Sequence variants of a minibinder designed against an MmcQ/YjbR family protein

The starting design was a 75-residue helical minibinder, modelled against the strands and loops of an MmcQ/YjbR family DNA-binding protein from Desulfovibrionaceae.

Target sequence: MPTRDELFAYVKATFGTEPDYPWPQEPEYAVLRHADNGKWYGIVMSVPLSKLGLPGKGNVEIINVKSAQVLDMLLYGDPGILPAYHMNKKHWITILLESGFAEKELRDLLMESYRLTQRRKKRVPSEQLSSRSEPLEK

Starting design: MTNEEKIEKIMDIVKDSDAADSAKLFVMPLVKQDLSKEEIRKIVKRQLGYAKELTDEQLDEIGDLTYEIMEENKQ

Modelled complex:
Amino acid sequence: MPTRDELFAYVKATFGTEPDYPWPQEPEYAVLRHADNGKWYGIVMSVPLSKLGLPGKGNVEIINVKSAQVLDMLLYGDPGILPAYHMNKKHWITILLESGFAEKELRDLLMESYRLTQRRKKRVPSEQLSSRSEPLEK
Amino acid sequence: MTNEEKIEKIMDIVKDSDAADSAKLFVMPLVKQDLSKEEIRKIVKRQLGYAKELTDEQLDEIGDLTYEIMEENKQ
């Protein structure tokens, strides 16, 4: 699992965005959002285990992301994937950041969430992963 | 208007905007804070103002409804 700093460095390098902190009295709740349309593609929060329907006392760190495959993720995905906390459960999932969740899988889910929330573009598939395509000539 | 009805009104205001997916989770921590009406209005405009479909009047209404929920939670 990446640290918050590693996750935020990744989204800055990959998507060009910085975390936003909309709640003055919850300064650790971080929003990942598009600069051009303001839509959220991720939200990192510390939430009580009880609010997630989990046993135990205390809080766990989560991230909410948008997914096109919510049912598949809930049925067949990593056990750290839960129904979305306070977001549309048909289109969002919650990921427990304190699970053994693979960093590559988290990055793939973040990329999908970013694409689902961005302004639609007509691109070849290779350009969806990189804005600077190298196969083209001058 | 109940707190649930106020939340539903906020969701109706934002439903066709870029804020539609995030508005409930944006509001819920705010109603647990101790902020003035003016502070909440400023936060709403700063955070939801990117949604170009929302007028200043709609942003103020979201802020005012959020403030009302917060004040009722203090009782």
């Amino acid at each position: 699992m990446p640290t918050r700093d590693e996750l935020f460095a990744y989204v800055k390098a990959t998507f060009g965005t910085e975390p936003d902190y909309p709640w003055p009295q919850e300064p650790e709740y971080a929003v990942l959002r598009h600069a051009d349309n303001g839509k959220w593609y991720g939200i990192v929060m510390s939430v009580p285990l009880s609010k997630l329907g989990l046993p135990g006392k205390g809080n766990v760190e989560i991230i909410n992301v948008k997914s096109a495959q919510v049912l598949d993720m809930l049925l067949y995905g990593d056990p750290g994937i839960l129904p979305a906390y306070h977001m549309n459960k048909k289109h969002w999932i919650t990921i427990l950041l304190e699970s053994g969740f693979a960093e590559k899988e988290l990055r793939d889910l973040l990329m999908e969430s970013y694409r689902l929330t961005q302004r639609r573009k007509k691109r070849v598939p290779s350009e969806q992963l990189s804005s600077r395509s190298e196969p083209l000539e001058k | 208007m109940t707190n649930e009805e106020k939340i539903e009104k906020i969701m109706d205001i934002v439903k066709d905007s870029d804020a539609a997916d995030s508005a409930k989770l944006f509001v819920m921590p705010l109603v647990k804070q101790d902020l003035s009406k003016e502070e909440i209005r400023k936060i709403v405009k700063r955070q939801l103002g990117y949604a170009k479909e929302l007028t200043d009047e709609q942003l103020d209404e979201i802020g005012d409804l959020t403030y009302e929920i917060m004040e009722e939670n203090k009782q």

The binder's second helix lay across a largely aromatic and hydrophobic surface, with its Leu25 set among target Trp40, Ile43, Met45, His86 and Met87. The following loop ran alongside target residues Trp23 to Gln25, and Gln47 in the third helix hydrogen-bonded to target Asp20 and Arg33. All structures described here, and all gains, losses and neutral effects, were computed rather than measured. Each step made one mutation in the best design so far, termed the parent, and was compared with it.

1. Tyr50Gln likely disfavored complex formation. In the parent, this loop tyrosine rested against target Asn37 and Gly38, whereas the variant could not be placed reliably on the target. A flat ring suits the exposed backbone around a glycine, and a flexible amide may have been a poor substitute. Tyr50 was retained.

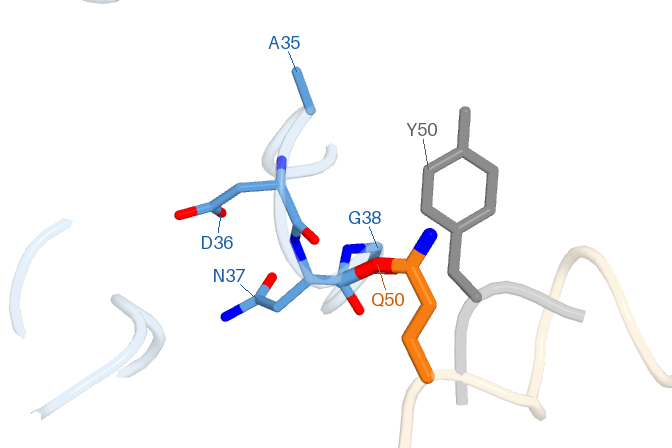
Tyr50Gln near target Asn37 and Gly38, with the old side chain in gray, the new one in orange and target residues in blue. Throughout, dashed lines are the polar contacts of just the one model drawn; the description keeps to bonds found in a majority of the models.

2. Given Gln33Glu, the model expected diminished binding. Gln33, in the loop after helix 2, had touched target Trp23 and Gln25 and hydrogen-bonded to the Gln25 backbone. The variant's binding geometry was uncertain. Glutamate has nearly the same shape but is charged and cannot donate a hydrogen bond, and either difference could have mattered. The parent was kept.

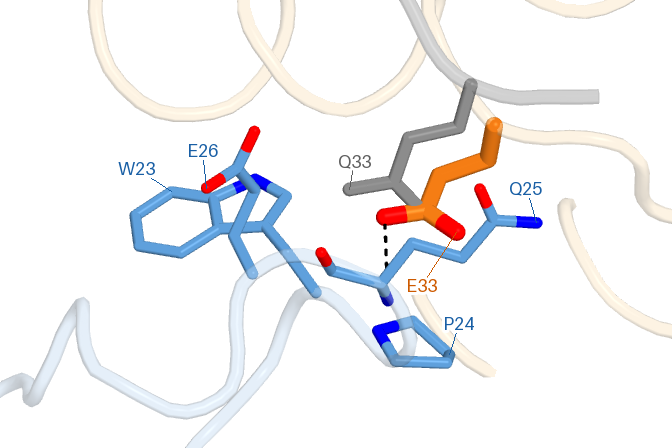
Gln33Glu beside the target segment from Trp23 to Glu26.

3. Relative to the parent, Asp21Tyr was predicted to be far worse and was not adopted. Asp21, on helix 2, had formed a salt bridge with target Lys66 and lain against Trp92. No dependable arrangement emerged with tyrosine, which removed the charge and may also have been too bulky for the site.

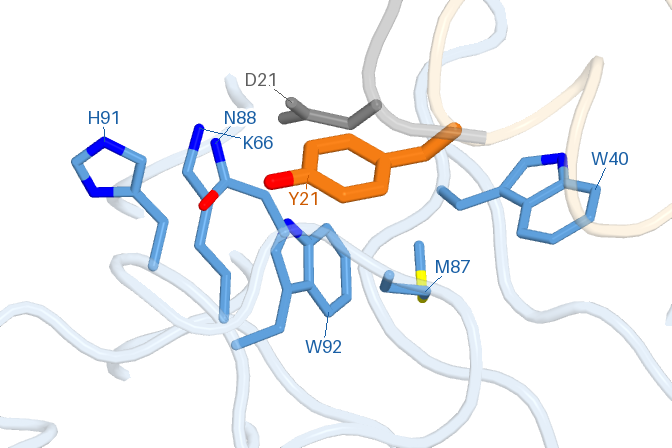
Asp21Tyr, overlaid on the parent's pose, among target Lys66, Asn88 and Trp92.

4. In silico, Asp34Tyr lowered affinity for the target. The loop residue Asp34 had hydrogen-bonded to target Gln25 through its own backbone, which tyrosine could in principle also do. That contact therefore did not explain the loss, and the variant's placement was too doubtful to add anything. Asp34 stayed.

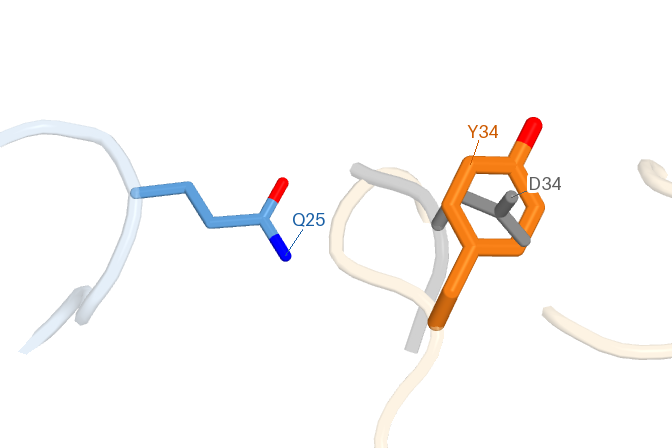
Asp34Tyr next to target Gln25.

5. The Tyr50His variant was predicted to bind less well and was dropped. The tyrosine's contact with target Asn37 and Gly38 had no reliably modelled counterpart. Histidine kept a ring, but a smaller and more polar one. Taken with the glutamine result, this suggested that the target loop preferred the broad face of tyrosine.

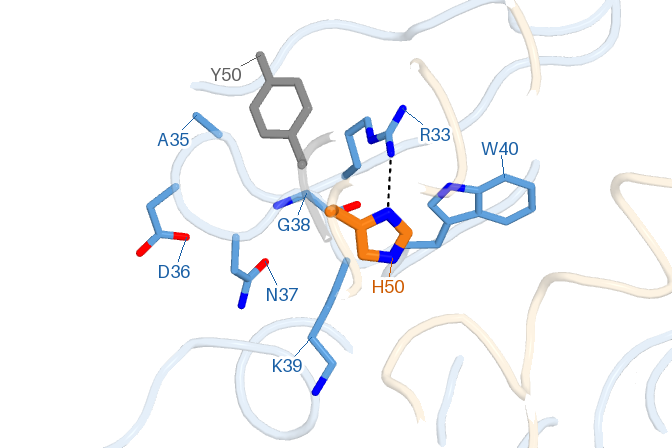
Tyr50His with target Arg33 and the segment from Ala35 to Trp40.

6. The Asp18Ile mutation seemed to hurt predicted binding severely. Asp18, in the loop leading into helix 2, had sat against target Lys39, and the isoleucine variant found no well-defined position. A branched hydrocarbon offers nothing to a nearby positive charge and might also have distorted the loop. The parent was unchanged.

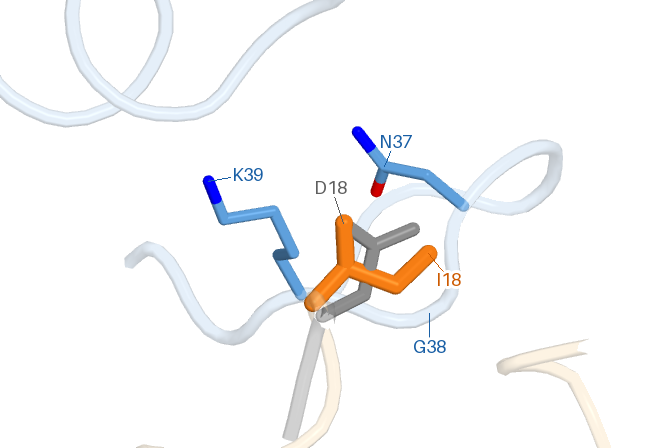
Asp18Ile, superimposed on the parent's pose, near target Asn37, Gly38 and Lys39.

7. Pro29Trp likely disfavored complex formation by a wide margin and was discarded. Pro29, within helix 2, had nestled against target Trp23 and Tyr29. With tryptophan, the complex could not be modelled with confidence. Although this patch was aromatic, a rigid indole was perhaps more than the space beside those rings could hold.

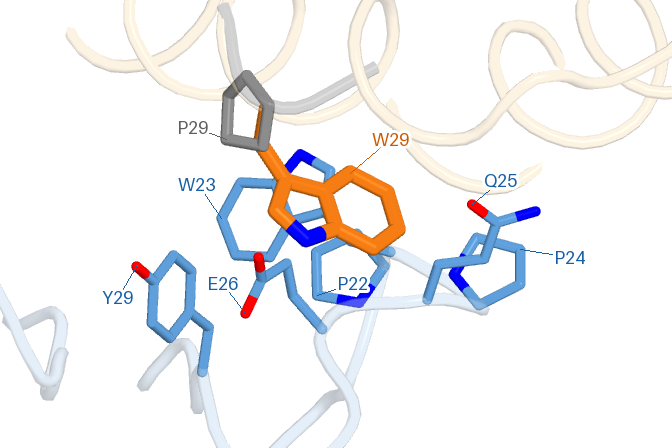
Pro29Trp, laid onto the parent's pose, beside target Trp23 and Tyr29.

8. With Leu35His, binding was expected to be greatly diminished. Leu35, in the loop between helices 2 and 3, had made a nonpolar contact with target Pro24, and the variant's docking was unresolved. A polar imidazole was plausibly a poorer partner for the proline ring, though an effect on the binder's own fold was also possible. Leu35 was retained.

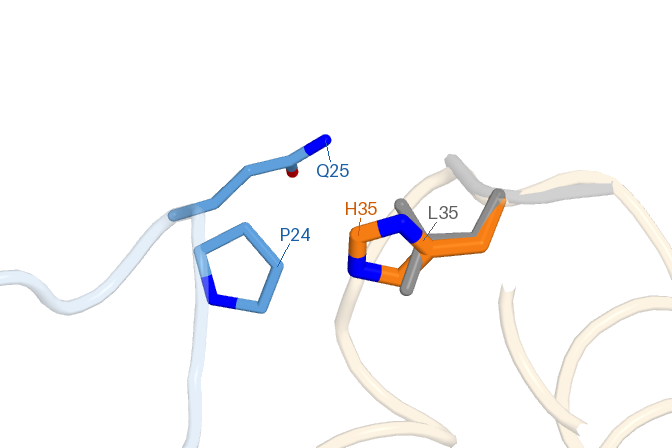
Leu35His, overlaid on the parent's pose, near target Pro24 and Gln25.

9. Against the parent, Pro29Leu was computed to be far better, and the variant became the new parent. Leucine met the same target residues as proline, Trp23 and Tyr29. Its pliable side chain may have fitted those rings more fully without the bulk of tryptophan. Replacing proline also restored a backbone amide hydrogen in helix 2, but tryptophan had done so too, so helix regularity alone could not account for both results.

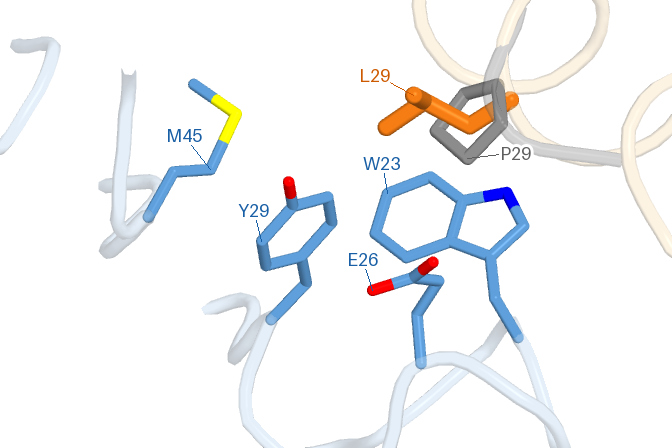
Pro29Leu with target Trp23, Glu26, Tyr29 and Met45.

10. In silico, Lys24Glu left affinity about the same. Lys24, on helix 2, had made no persistent contact with the target, while glutamate touched target His86 and hydrogen-bonded to it. The new bond may only have repaid the cost of drawing a carboxylate away from water. The mutation was not carried forward.

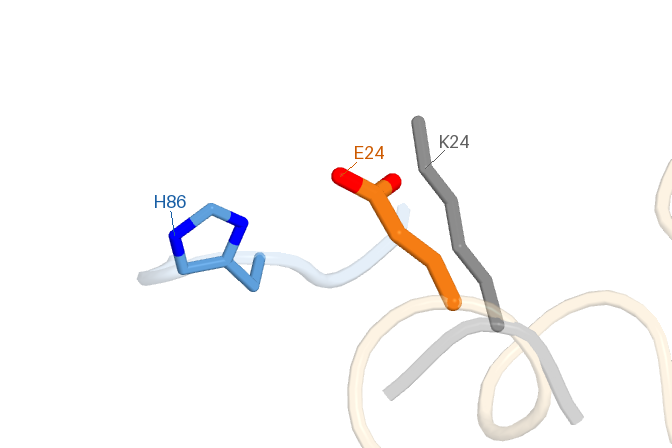
Lys24Glu beside target His86.

11. The Asp21Trp variant was dropped, with far weaker predicted binding. The parent's salt bridge to target Lys66 and contact with Trp92 gave way to a complex of uncertain geometry. Like tyrosine, tryptophan was both neutral and large, so these variants could not distinguish lost charge from crowding at this helix 2 site.

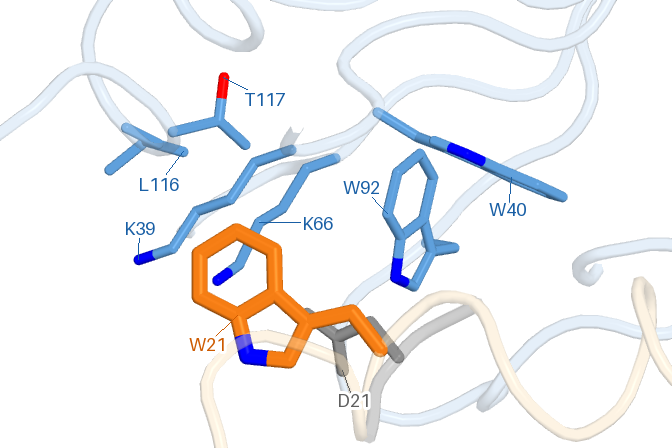
Asp21Trp among target Lys39, Trp40, Lys66 and Trp92.

12. The Phe26Leu mutation seemed to help in the model and joined Pro29Leu in the parent. This helix 2 position kept its backbone hydrogen bond to target Trp23 and its packing against Trp23 and Trp40, but no longer reached Pro22. Elsewhere, binder Asp21 gained a hydrogen bond to target Trp92, and binder Lys24 settled against target His86 and Met87. Binder Gln47 lost its hydrogen bonding to target Arg33, and binder Tyr50 its contact with target Asn37. The smaller side chain may have let the helix seat more favorably.

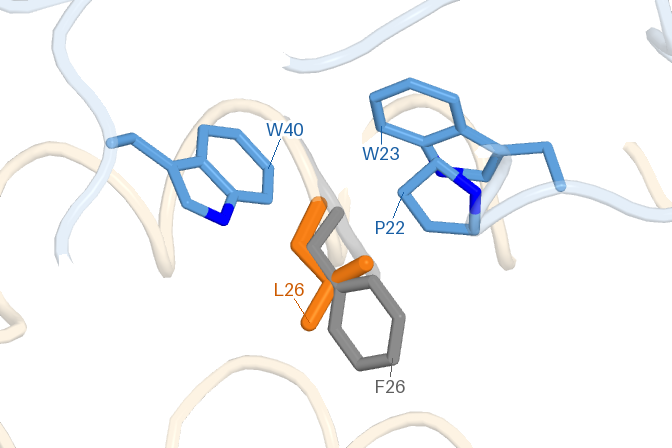
Phe26Leu with target Pro22, Trp23 and Trp40.

13. Asp18Asn likely left complex formation unaffected and was not adopted. In the current parent, Asp18 formed salt bridges with target Lys39 and Arg119, whereas asparagine only grazed Lys39. Those charge pairs apparently contributed little. The earlier isoleucine penalty, although seen in a different parent, thus pointed more to a need for a small polar loop residue than for a charge.

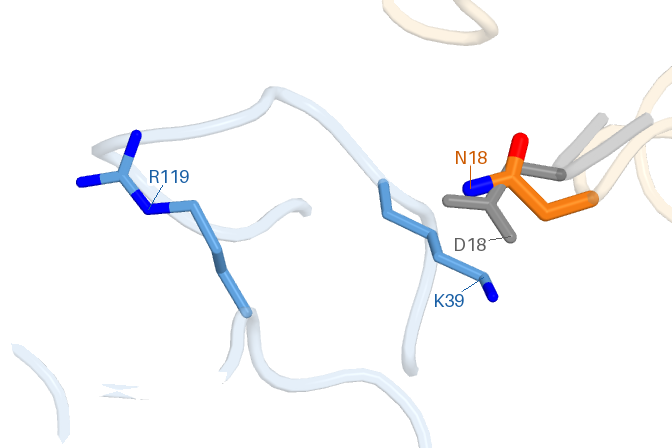
Asp18Asn near target Lys39 and Arg119.

14. Given Ile43Met, the model expected essentially unaltered binding. Ile43, on helix 3, had touched target Pro22 and Pro24, and methionine kept only Pro22. Other contacts shifted in both directions: for example, binder Asp21 gained a hydrogen bond to target Asn88, while binder Asp34 lost its backbone bond to target Gln25. These changes may have cancelled, and Ile43 stayed.

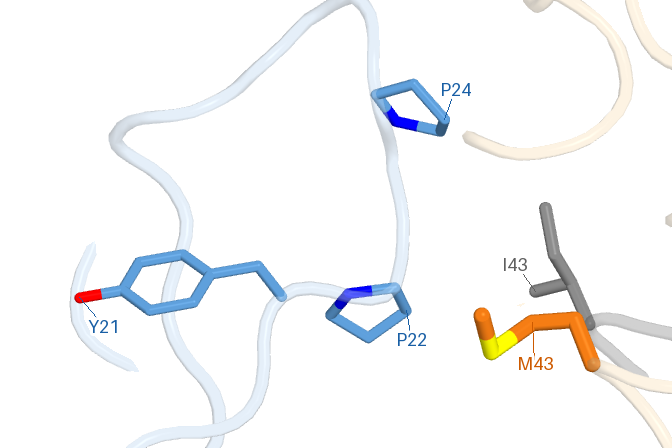
Ile43Met beside target Tyr21, Pro22 and Pro24.

15. Compared with the parent, Asp21Leu was predicted to be far worse and was rejected. Aspartate had paired with target Lys66 and both touched and hydrogen-bonded to Trp92, while leucine yielded no trustworthy placement. Because leucine is much closer to aspartate in size than the aromatic replacements were, loss of the carboxylate became the simplest explanation for all three.

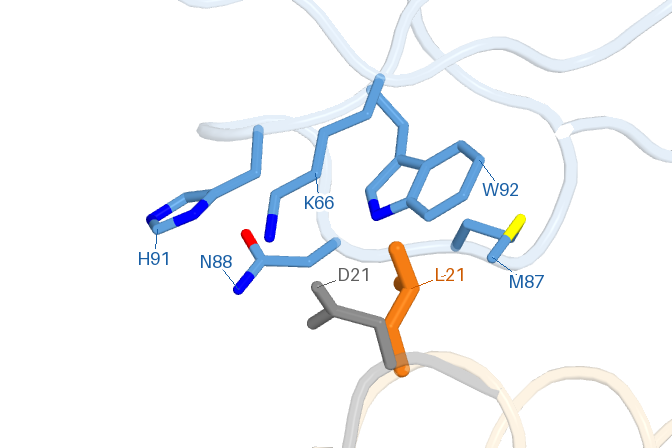
Asp21Leu, superimposed on the parent's pose, among target Lys66, Asn88 and Trp92.

16. In silico, Met28Phe raised affinity for the target, and it was carried into the parent. Met28, on helix 2, had only brushed target His86, whereas phenylalanine packed against it. A rigid aromatic ring probably offered the imidazole a better surface than a flexible thioether did. Binder Asp21 also gained a hydrogen bond to target Asn88, and binder Lys32 was no longer close to the like charge of target Lys51.

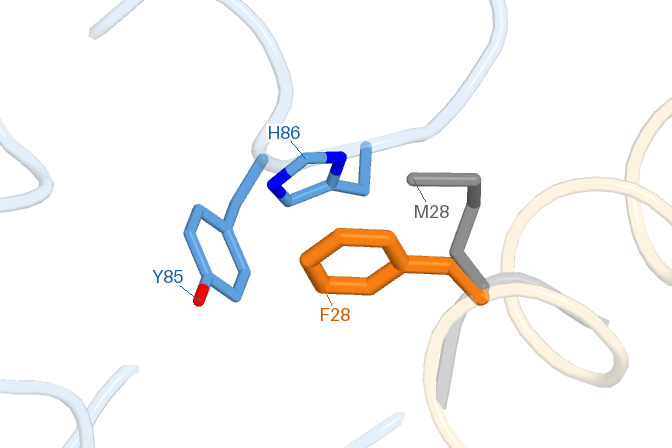
Met28Phe next to target Tyr85 and His86.

17. The Arg46Lys variant showed no clear gain or loss in predicted binding. On helix 3, lysine preserved arginine's salt bridge with target Asp20 and its backbone hydrogen bond to target Arg33. It also avoided the close approach of positive charges at Arg33, without evident benefit. Either basic residue appeared adequate, and Arg46 was kept.

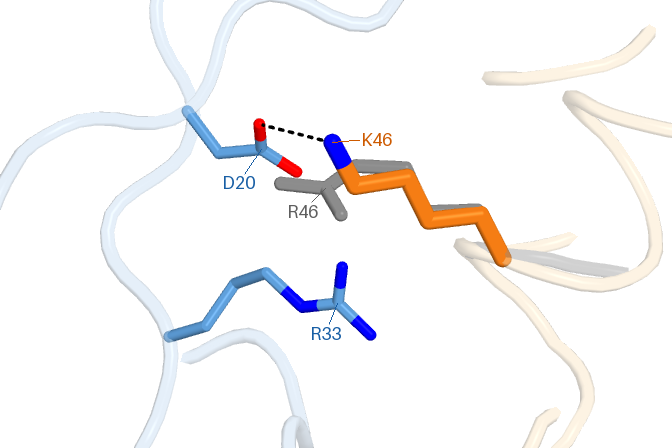
Arg46Lys with target Asp20 and Arg33.

The best design in the series combined Pro29Leu, Phe26Leu and Met28Phe, all on helix 2. It was predicted to bind far better than the starting design, and its interface was modelled with confidence.

Final design: MTNEEKIEKIMDIVKDSDAADSAKLLVFLLVKQDLSKEEIRKIVKRQLGYAKELTDEQLDEIGDLTYEIMEENKQ

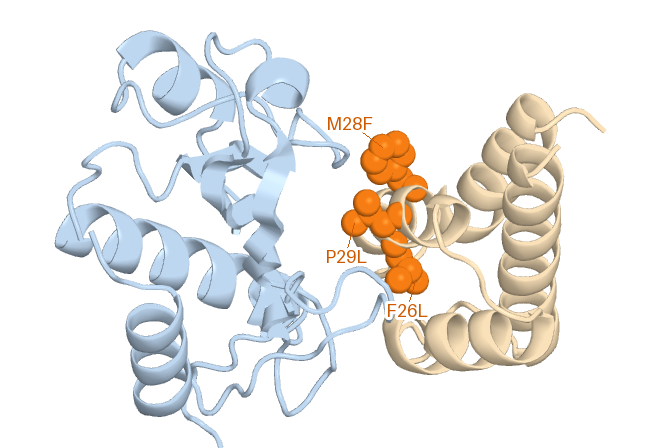
The whole final complex, with the target in pale blue, the binder in pale orange and the side chains from Phe26Leu, Met28Phe and Pro29Leu as orange spheres.

Overall, the predictions favored a helix presenting well-sized hydrophobic side chains to the target's aromatic residues. Leucine at binder position 29, against target Trp23 and Tyr29, gave the largest gain. Leucine was also preferred to phenylalanine at position 26, beside target Trp23 and Trp40, while position 28 favored phenylalanine against target His86. Binder Ser22, Leu25, Leu30 and Gln47 also lined the interface but were never varied.

Among the binder's polar positions, the predictions strongly favored aspartate at 21. It paired with target Lys66 in earlier parents, although the final model showed hydrogen bonds to target Asn88 and Trp92 without that salt bridge. Around the helix, they favored a small polar residue at 18, glutamine at 33, aspartate at 34, leucine at 35 and tyrosine at 50. Position 24 accepted lysine or glutamate, 43 isoleucine or methionine, and 46 arginine or lysine. The choices to avoid, by these estimates, were above all aromatic or aliphatic residues at 21, isoleucine at 18, tryptophan or proline at 29 and histidine at 35, followed by glutamate at 33, tyrosine at 34 and smaller polar residues at 50.